Researcher: The target is a DNA-binding helix-turn-helix protein from Coprococcus comes.

Target sequence: MCIITFYGKQYLSMKILLSKIMYEHNLSIRQVALICGLSPATIQKVMKEGSNPTIRTLAMISKGLKVPITDLFDLEE

Starting nanobody, numbered sequentially along the chain: EVQLVESGGGVVQPGGSLRLSCVASRIDVSKKIMAWYRQTPGNQRDWLATIFRGGGTMYADSVKGRFTVSRDNAKNTVYLQMNSLRPEDTALYYCRDLRYDYWGQGTLVTVSS

Predicted starting complex, target first:
Amino acid sequence: MCIITFYGKQYLSMKILLSKIMYEHNLSIRQVALICGLSPATIQKVMKEGSNPTIRTLAMISKGLKVPITDLFDLEE
Amino acid sequence: EVQLVESGGGVVQPGGSLRLSCVASRIDVSKKIMAWYRQTPGNQRDWLATIFRGGGTMYADSVKGRFTVSRDNAKNTVYLQMNSLRPEDTALYYCRDLRYDYWGQGTLVTVSS
């Protein structure tokens, strides 16, 4: 008899830091969208608590804001 | 508990330079987004400079070209090099982990003749 058990991963809790970065640096949604070549709606979506942006979206934000991509999120709180 | 100790403030003439230090304990500054702020009496703290974990930096327009943020991971210390100081740079200067509202005592910089 073979029993296979899968536990949920605690790593699913990813915190996106874009909102905090924008707040502390006085950056508006419109400014960030323009600089990064993304729509304001996309920026708003990434800013929401619990968002799960694609790596491509994070890379575009990283390049536009000149923030290292690893500084746009935390995997631990 | 996390402690951030700012130092290096003092009295300097206009056009002079100072280097501020922020020595951290109980956190590793190389793994944090660290930032400098300043405050004048009766006003809120103003953001000045940020150093990201990956080494990138941002500066407020008021200090860009004059101030440089850096860190020394071996000493767990963040620096603010301030050049071409002006009387309006007179303030209490603070460092912190950008994500958290830990504020130390700050270090006073006075720019006057």
């Amino acid at each position: 008899m073979c029993i296979i058990t899968f536990y949920g991963k605690q790593y699913l809790s990813m915190k996106i830091l874009l909102s905090k970065i924008m707040y502390e640096h006085n950056l508006s949604i419109r400014q960030v969208a323009l600089i990064c070549g993304l729509s304001p709606a996309t920026i708003q979506k990434v800013m929401k608590e619990g968002s799960n942006p694609t790596i491509r979206t994070l890379a575009m934000i990283s390049k536009g804001l000149k923030v290292p991509i690893t500084d746009l999120f935390d995997l631990e709180e | 508990e996390v402690q951030l100790v700012e130092s290096g403030g003092g009295v300097v003439q206009p056009g002079g330079s100072l280097r501020l230090s922020c020595v951290a304990s109980r956190i590793d500054v190389s793994k944090k987004i660290m930032a400098w702020y300043r405050q004048t009496p009766g006003n809120q703290r103003d953001w000045l400079a940020t150093i990201f974990r990956g080494g990138g930096t941002m500066y407020a327009d008021s200090v860009k070209g004059r101030f440089t943020v850096s860190r020394d991971n071996a000493k767990n210390t963040v620096y603010l090099q301030m050049n071409s100081l002006r009387p309006e740079d007179t303030a209490l200067y603070y460092c912190r982990d950008l994500r958290y509202d830990y504020w130390g005592q700050g270090t006073l910089v006075t720019v006057s003749s």

Modeller: All structures and binding outcomes here are computed rather than measured.

Researcher: The first trial puts serine in place of the nanobody's Leu98, which rests against target Lys20 and Glu24 from CDR3. Is it worth synthesizing for tighter binding?

Modeller: No, it probably binds far worse. No reliable pose emerges. Serine is likely too small and polar to cover the hydrocarbon stems of those target side chains.

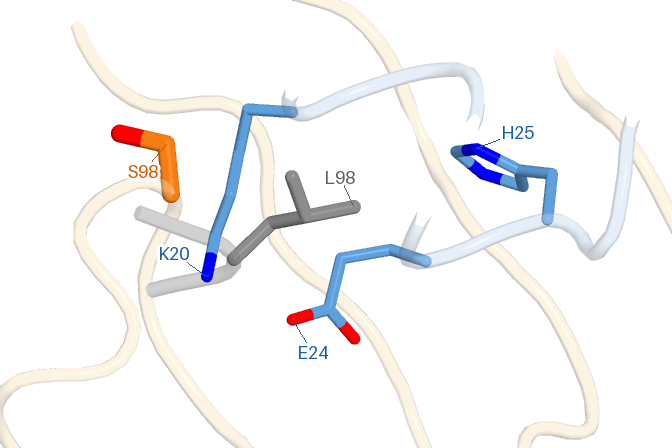
Serine in place of Leu98, laid onto the earlier pose by target Lys20, Glu24 and His25, with the old side chain gray, the new orange and the target blue. These views use one predicted model apiece and draw its polar contacts as dashes; the text follows the consensus of the predictions, so the two can differ.

Researcher: In CDR2, Gly54 hydrogen-bonds through its backbone to target Asp71. Does alanine there make a weaker binder?

Modeller: No, a stronger one by prediction, and it becomes the baseline. The hydrogen bond stays and the added methyl meets target Pro68, a plausible source of the gain. Elsewhere, binder Ile33 and Phe52 lose contact with target Asp71 and Ile21 respectively, and binder Arg99 nears the like-charged target Lys15.

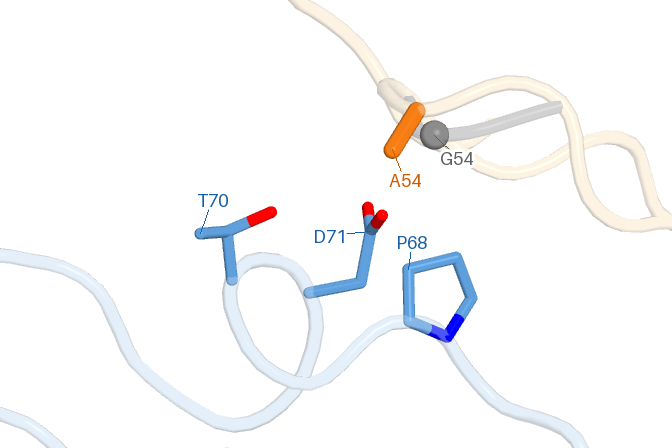
Alanine in place of Gly54, with target Pro68, Thr70 and Asp71.

Researcher: Does isoleucine in place of Leu98, which lies against target Lys20 and Glu24, weaken binding?

Modeller: No, it is predicted to strengthen it, so Ile98 joins Ala54 in the baseline. It keeps the Glu24 contact and hydrogen-bonds through its backbone to Lys20. Binder Ile33 returns to target Asp71, and Arg99 leaves target Lys15. Branching nearer the backbone may seat the loop better while keeping it hydrophobic.

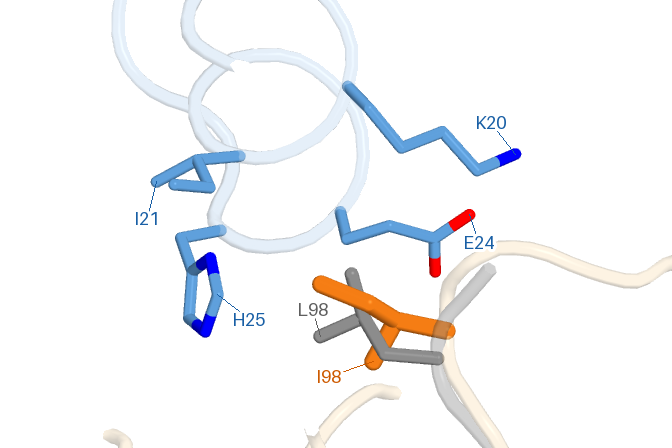
Isoleucine in place of Leu98, with target Lys20, Ile21, Glu24 and His25.

Researcher: Ile33 in CDR1 leans on target Asp71. Is binding preserved, improved or reduced with leucine there?

Modeller: Greatly reduced, in the prediction. Leucine only grazes target Leu17 and Asp71, although binder Arg99 gains contact with Leu17. The two side chains are equally large, so shape probably matters here.

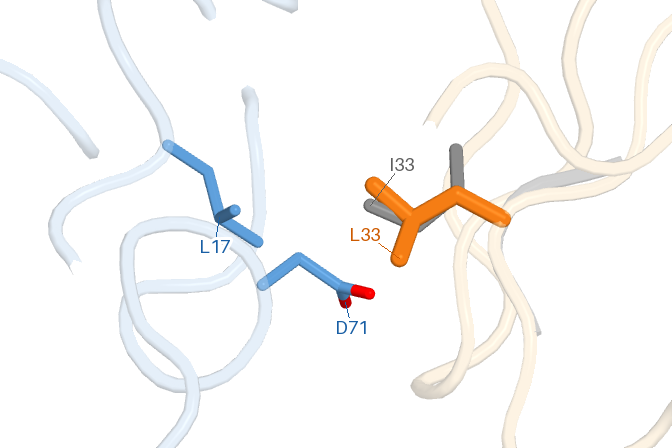
Leucine in place of Ile33, with target Leu17 and Asp71.

Researcher: Arg53 in CDR2 forms salt bridges with target Asp71 and Asp74 and hydrogen bonds to the backbone of target Thr70 and Phe73. It also lies against Asp71, bonding to it through its own backbone. Does tyrosine in its place give the target a stronger partner?

Modeller: No, a far weaker one is expected, with no dependable pose. A neutral ring cannot make the salt bridges, and presumably cannot reproduce the fan of hydrogen bonds from arginine's tip.

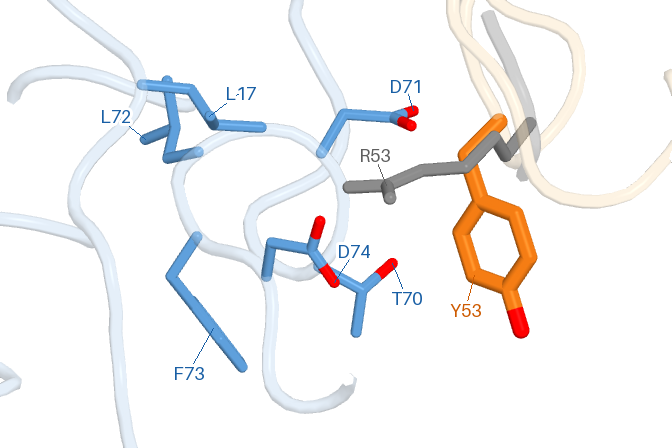
Tyrosine in place of Arg53, with target Leu17 and Thr70 through Asp74.

Researcher: True or false: lysine in place of Arg53, at the same target aspartates and backbone, changes binding very little.

Modeller: False; predicted binding deteriorates sharply, and the pose is again uncertain. Charge alone seems insufficient. Arginine's flat guanidinium group can bridge more acceptors than lysine's single amine.

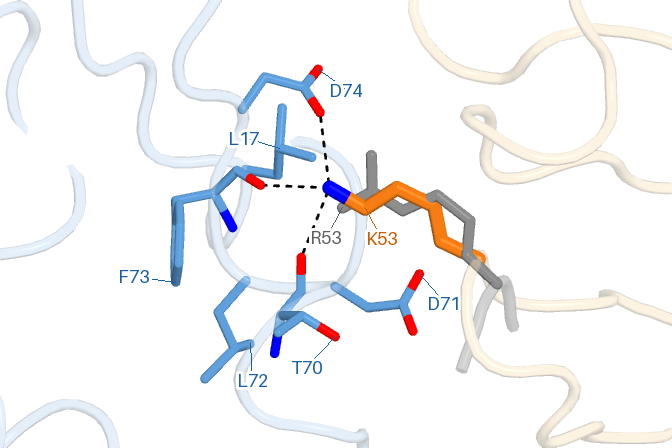
Lysine in place of Arg53, with target Leu17 and Thr70 through Asp74.

Researcher: Arg99 in CDR3 forms a salt bridge with target Asp74. Is a variant with glutamate there worth making?

Modeller: No, it probably binds much worse. Glutamate touches target Lys20 but sits near Asp74, likely turning an attraction into a repulsion.

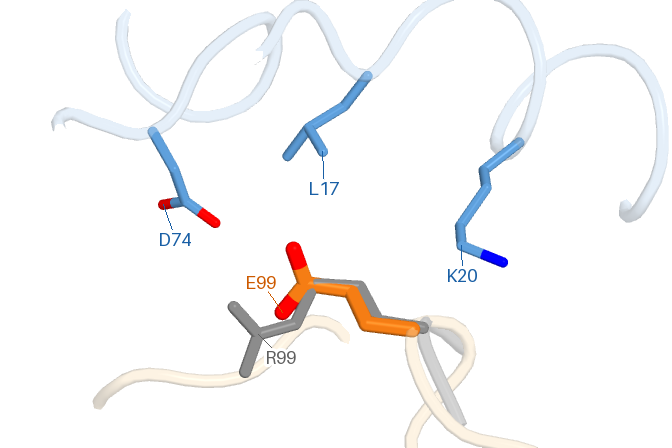
Glutamate in place of Arg99, with target Leu17, Lys20 and Asp74.

Researcher: Arg96, also in CDR3, makes a salt bridge with target Glu24 while lying near the positive target Lys20. Does leucine in its place make a weaker binder?

Modeller: Yes, much weaker by prediction, with no trustworthy pose. Losing the salt bridge apparently outweighs any relief from removing a charge beside Lys20.

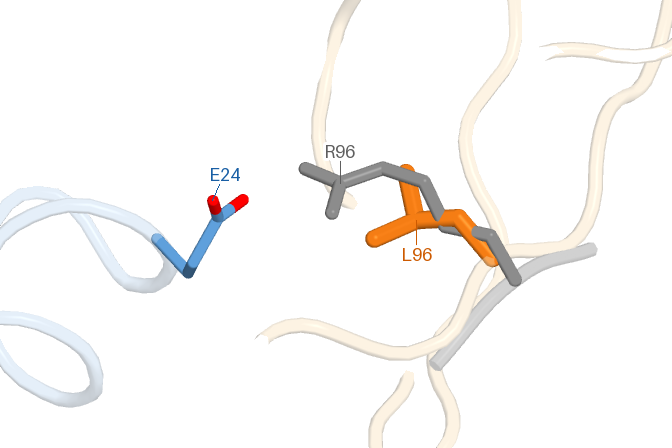
Leucine in place of Arg96, with target Glu24.

Researcher: Does lysine in place of Ile33, which contacts target Asp71, weaken binding?

Modeller: Yes, severely in the model, which finds no convincing pose. A nearby aspartate does not guarantee a useful salt bridge. As with leucine, losing isoleucine's compact branched shape may be the problem.

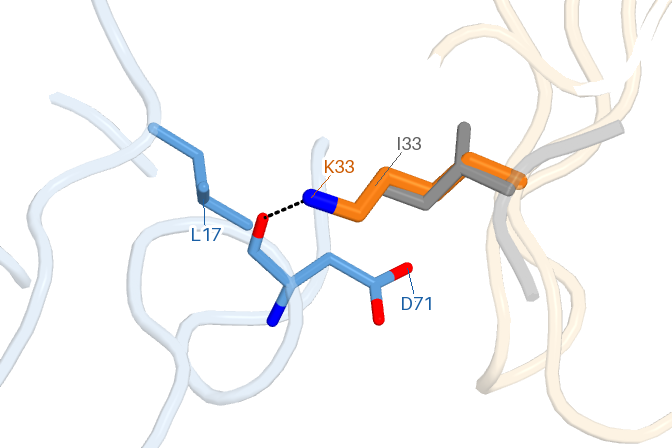
Lysine in place of Ile33, with target Leu17 and Asp71.

Researcher: Thr50 in CDR2 both touches and hydrogen-bonds to target His25. With serine there, is binding preserved, improved or reduced?

Modeller: Predicted binding is greatly reduced. Serine keeps both interactions with His25, so the contacts do not explain the loss.

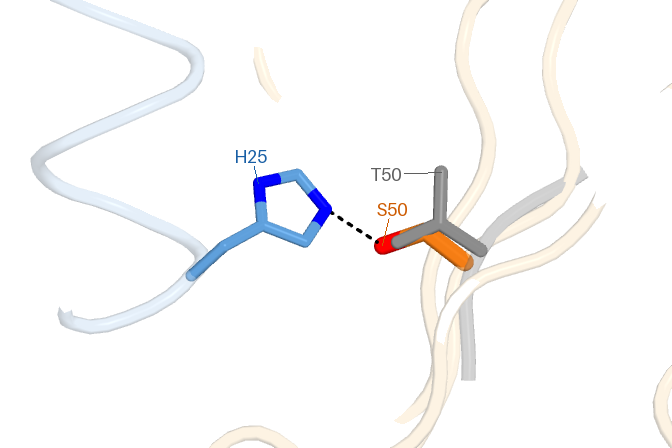
Serine in place of Thr50, with target His25.

Researcher: Gly55 in CDR2 just brushes target Pro68. Does arginine in its place give the target a stronger partner?

Modeller: No, a much weaker one is predicted. Arginine finds no lasting contact with the target. The loop may need a backbone shape that glycine adopts easily, though the contacts cannot establish that.

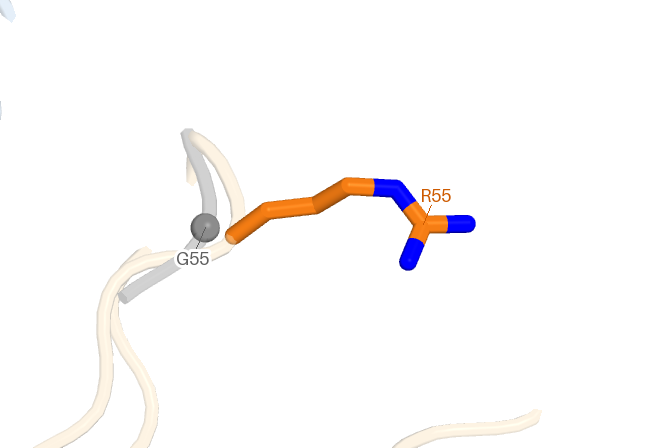
Arginine in place of Gly55, with no target residue close enough to draw.

Researcher: Ile98 contacts target Glu24 and has its backbone bond to target Lys20. True or false: aspartate in its place changes binding very little.

Modeller: False; modelled binding deteriorates badly, and no credible pose results. Like serine, aspartate offers little hydrophobic surface, and its charge may also repel Glu24.

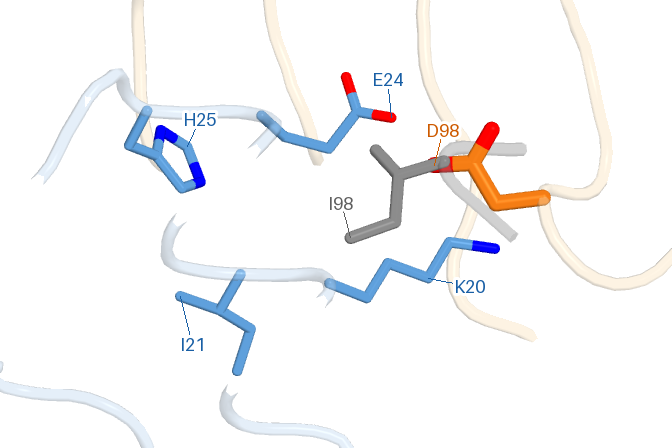
Aspartate in place of Ile98, with target Lys20, Ile21, Glu24 and His25.

Researcher: Phe52 in CDR2 sits against target Val67, Pro68 and Asp71. Is leucine in its place worth synthesizing?

Modeller: No, it probably binds far worse, and its placement is unresolved. Leucine is hydrophobic too, but likely lacks the broad, flat face needed to cover this patch.

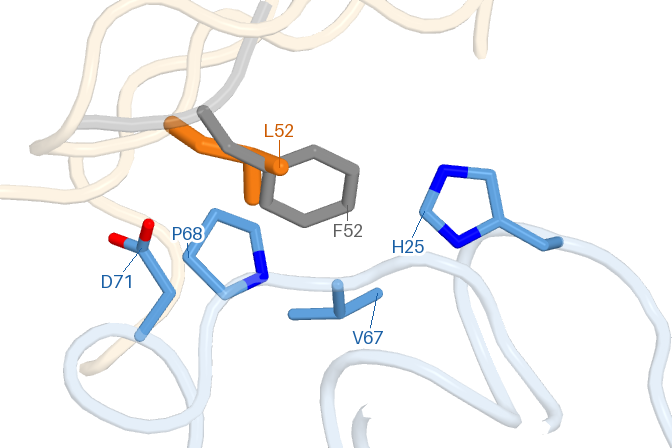
Leucine in place of Phe52, with target His25, Val67, Pro68 and Asp71.

Researcher: Does tryptophan in place of Phe52, over the same three target residues, make a weaker binder?

Modeller: No, a stronger one in the prediction, and Trp52 enters the baseline. It retains those contacts and also reaches target Ile21 and His25, so the larger ring probably fills the site more completely. Binder Arg99 now touches target Leu17, while Ile33 loses target Asp71.

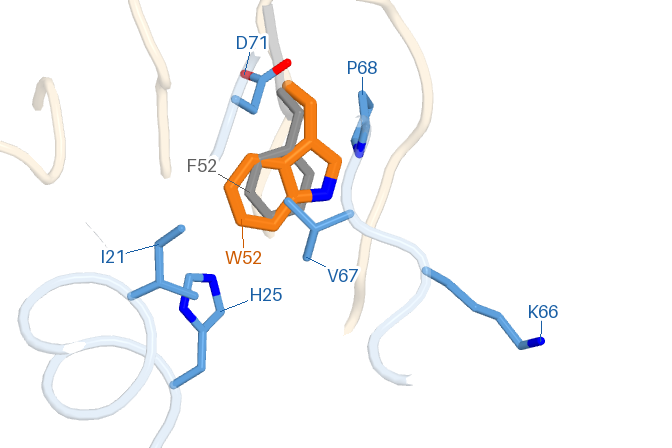
Tryptophan in place of Phe52, with target Ile21, His25, Lys66, Val67, Pro68 and Asp71.

Researcher: Does leucine in place of Thr50, which touches and hydrogen-bonds to target His25, weaken binding?

Modeller: Yes, the predicted loss is large, with no reliable pose. Leucine lacks the hydroxyl and may crowd the site. Since serine also fares badly, threonine's hydroxyl and methyl may both be needed.

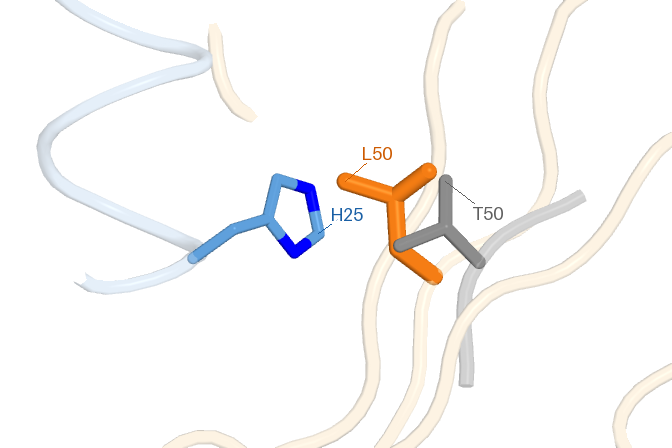
Leucine in place of Thr50, with target His25.

Researcher: Next is aspartate in place of Arg96, which pairs with target Glu24 near target Lys20. Is binding preserved, improved or reduced?

Modeller: Heavily reduced, by prediction, and the pose is in doubt. Aspartate might complement Lys20, but it gives up the salt bridge and probably repels Glu24.

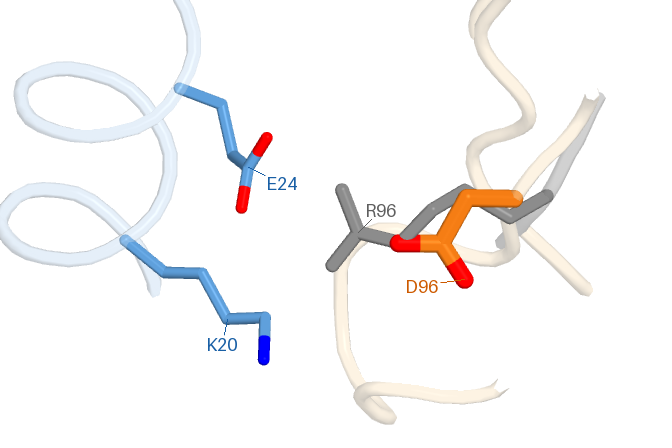
Aspartate in place of Arg96, with target Lys20 and Glu24.

Researcher: Does histidine in place of Arg96, the partner of target Glu24, give the target a stronger binder?

Modeller: No, a weaker one is predicted, though the drop is smaller than with leucine or aspartate. Histidine hardly reaches Glu24, and binder Ile33 regains target Asp71. Being shorter and mostly neutral, histidine is probably a poor substitute in the salt bridge.

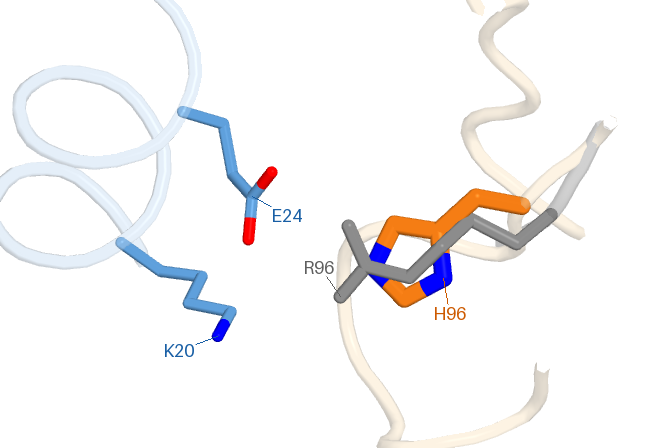
Histidine in place of Arg96, with target Lys20 and Glu24.

Researcher: Arg99 touches target Leu17 and pairs with target Asp74. True or false: lysine in its place changes binding very little.

Modeller: True, as modelled, and the baseline keeps arginine. Lysine loses the Leu17 contact but holds the salt bridge. Together with the glutamate result, this suggests that positive charge is what counts here.

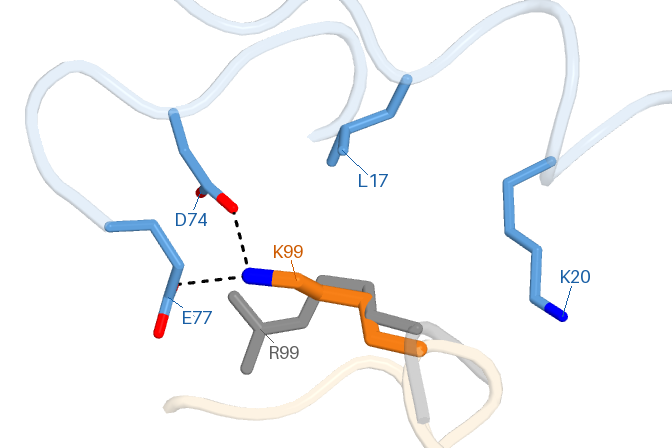
Lysine in place of Arg99, with target Leu17, Lys20, Asp74 and Glu77.

Researcher: Which design is best overall?

Modeller: The one carrying Trp52, Ala54 and Ile98. Its predicted binding is far better than the starting nanobody's, and its interface is modelled with confidence.

Final sequence: EVQLVESGGGVVQPGGSLRLSCVASRIDVSKKIMAWYRQTPGNQRDWLATIWRAGGTMYADSVKGRFTVSRDNAKNTVYLQMNSLRPEDTALYYCRDIRYDYWGQGTLVTVSS

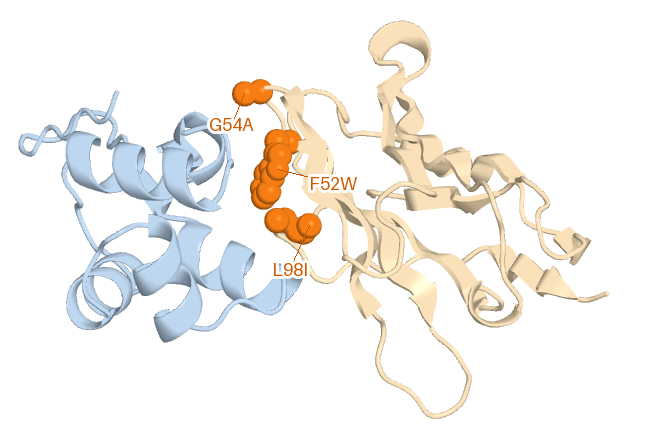
The whole final complex, with the target pale blue, the binder pale orange and side chains that differ from the start as orange spheres.

Researcher: What does this target want from a binder?

Modeller: The predictions favor positive charges facing its acidic residues. Binder position 53 needs arginine to engage target Asp71, Asp74 and the nearby backbone. Position 96 favors arginine opposite target Glu24, while position 99 accepts arginine or lysine opposite Asp74.

They also favor closely fitted packing: a large aromatic at binder position 52 spanning target Ile21, His25, Val67 and Pro68, alanine at 54 against Pro68, and isoleucine at 98 against Glu24. Binder Thr50 suits target His25. Framework Trp47 and CDR2 Met58 also contact His25, and framework Tyr37 hydrogen-bonds to Glu24, but these three are untested.

On these predictions, avoid acidic side chains at binder positions 96, 98 and 99, small polar ones at 98, and shrinking the side chain at 52. Keep Ile33 and Gly55 despite their sparse contacts, and be wary of conservative swaps such as leucine at 33, serine at 50 or lysine at 53.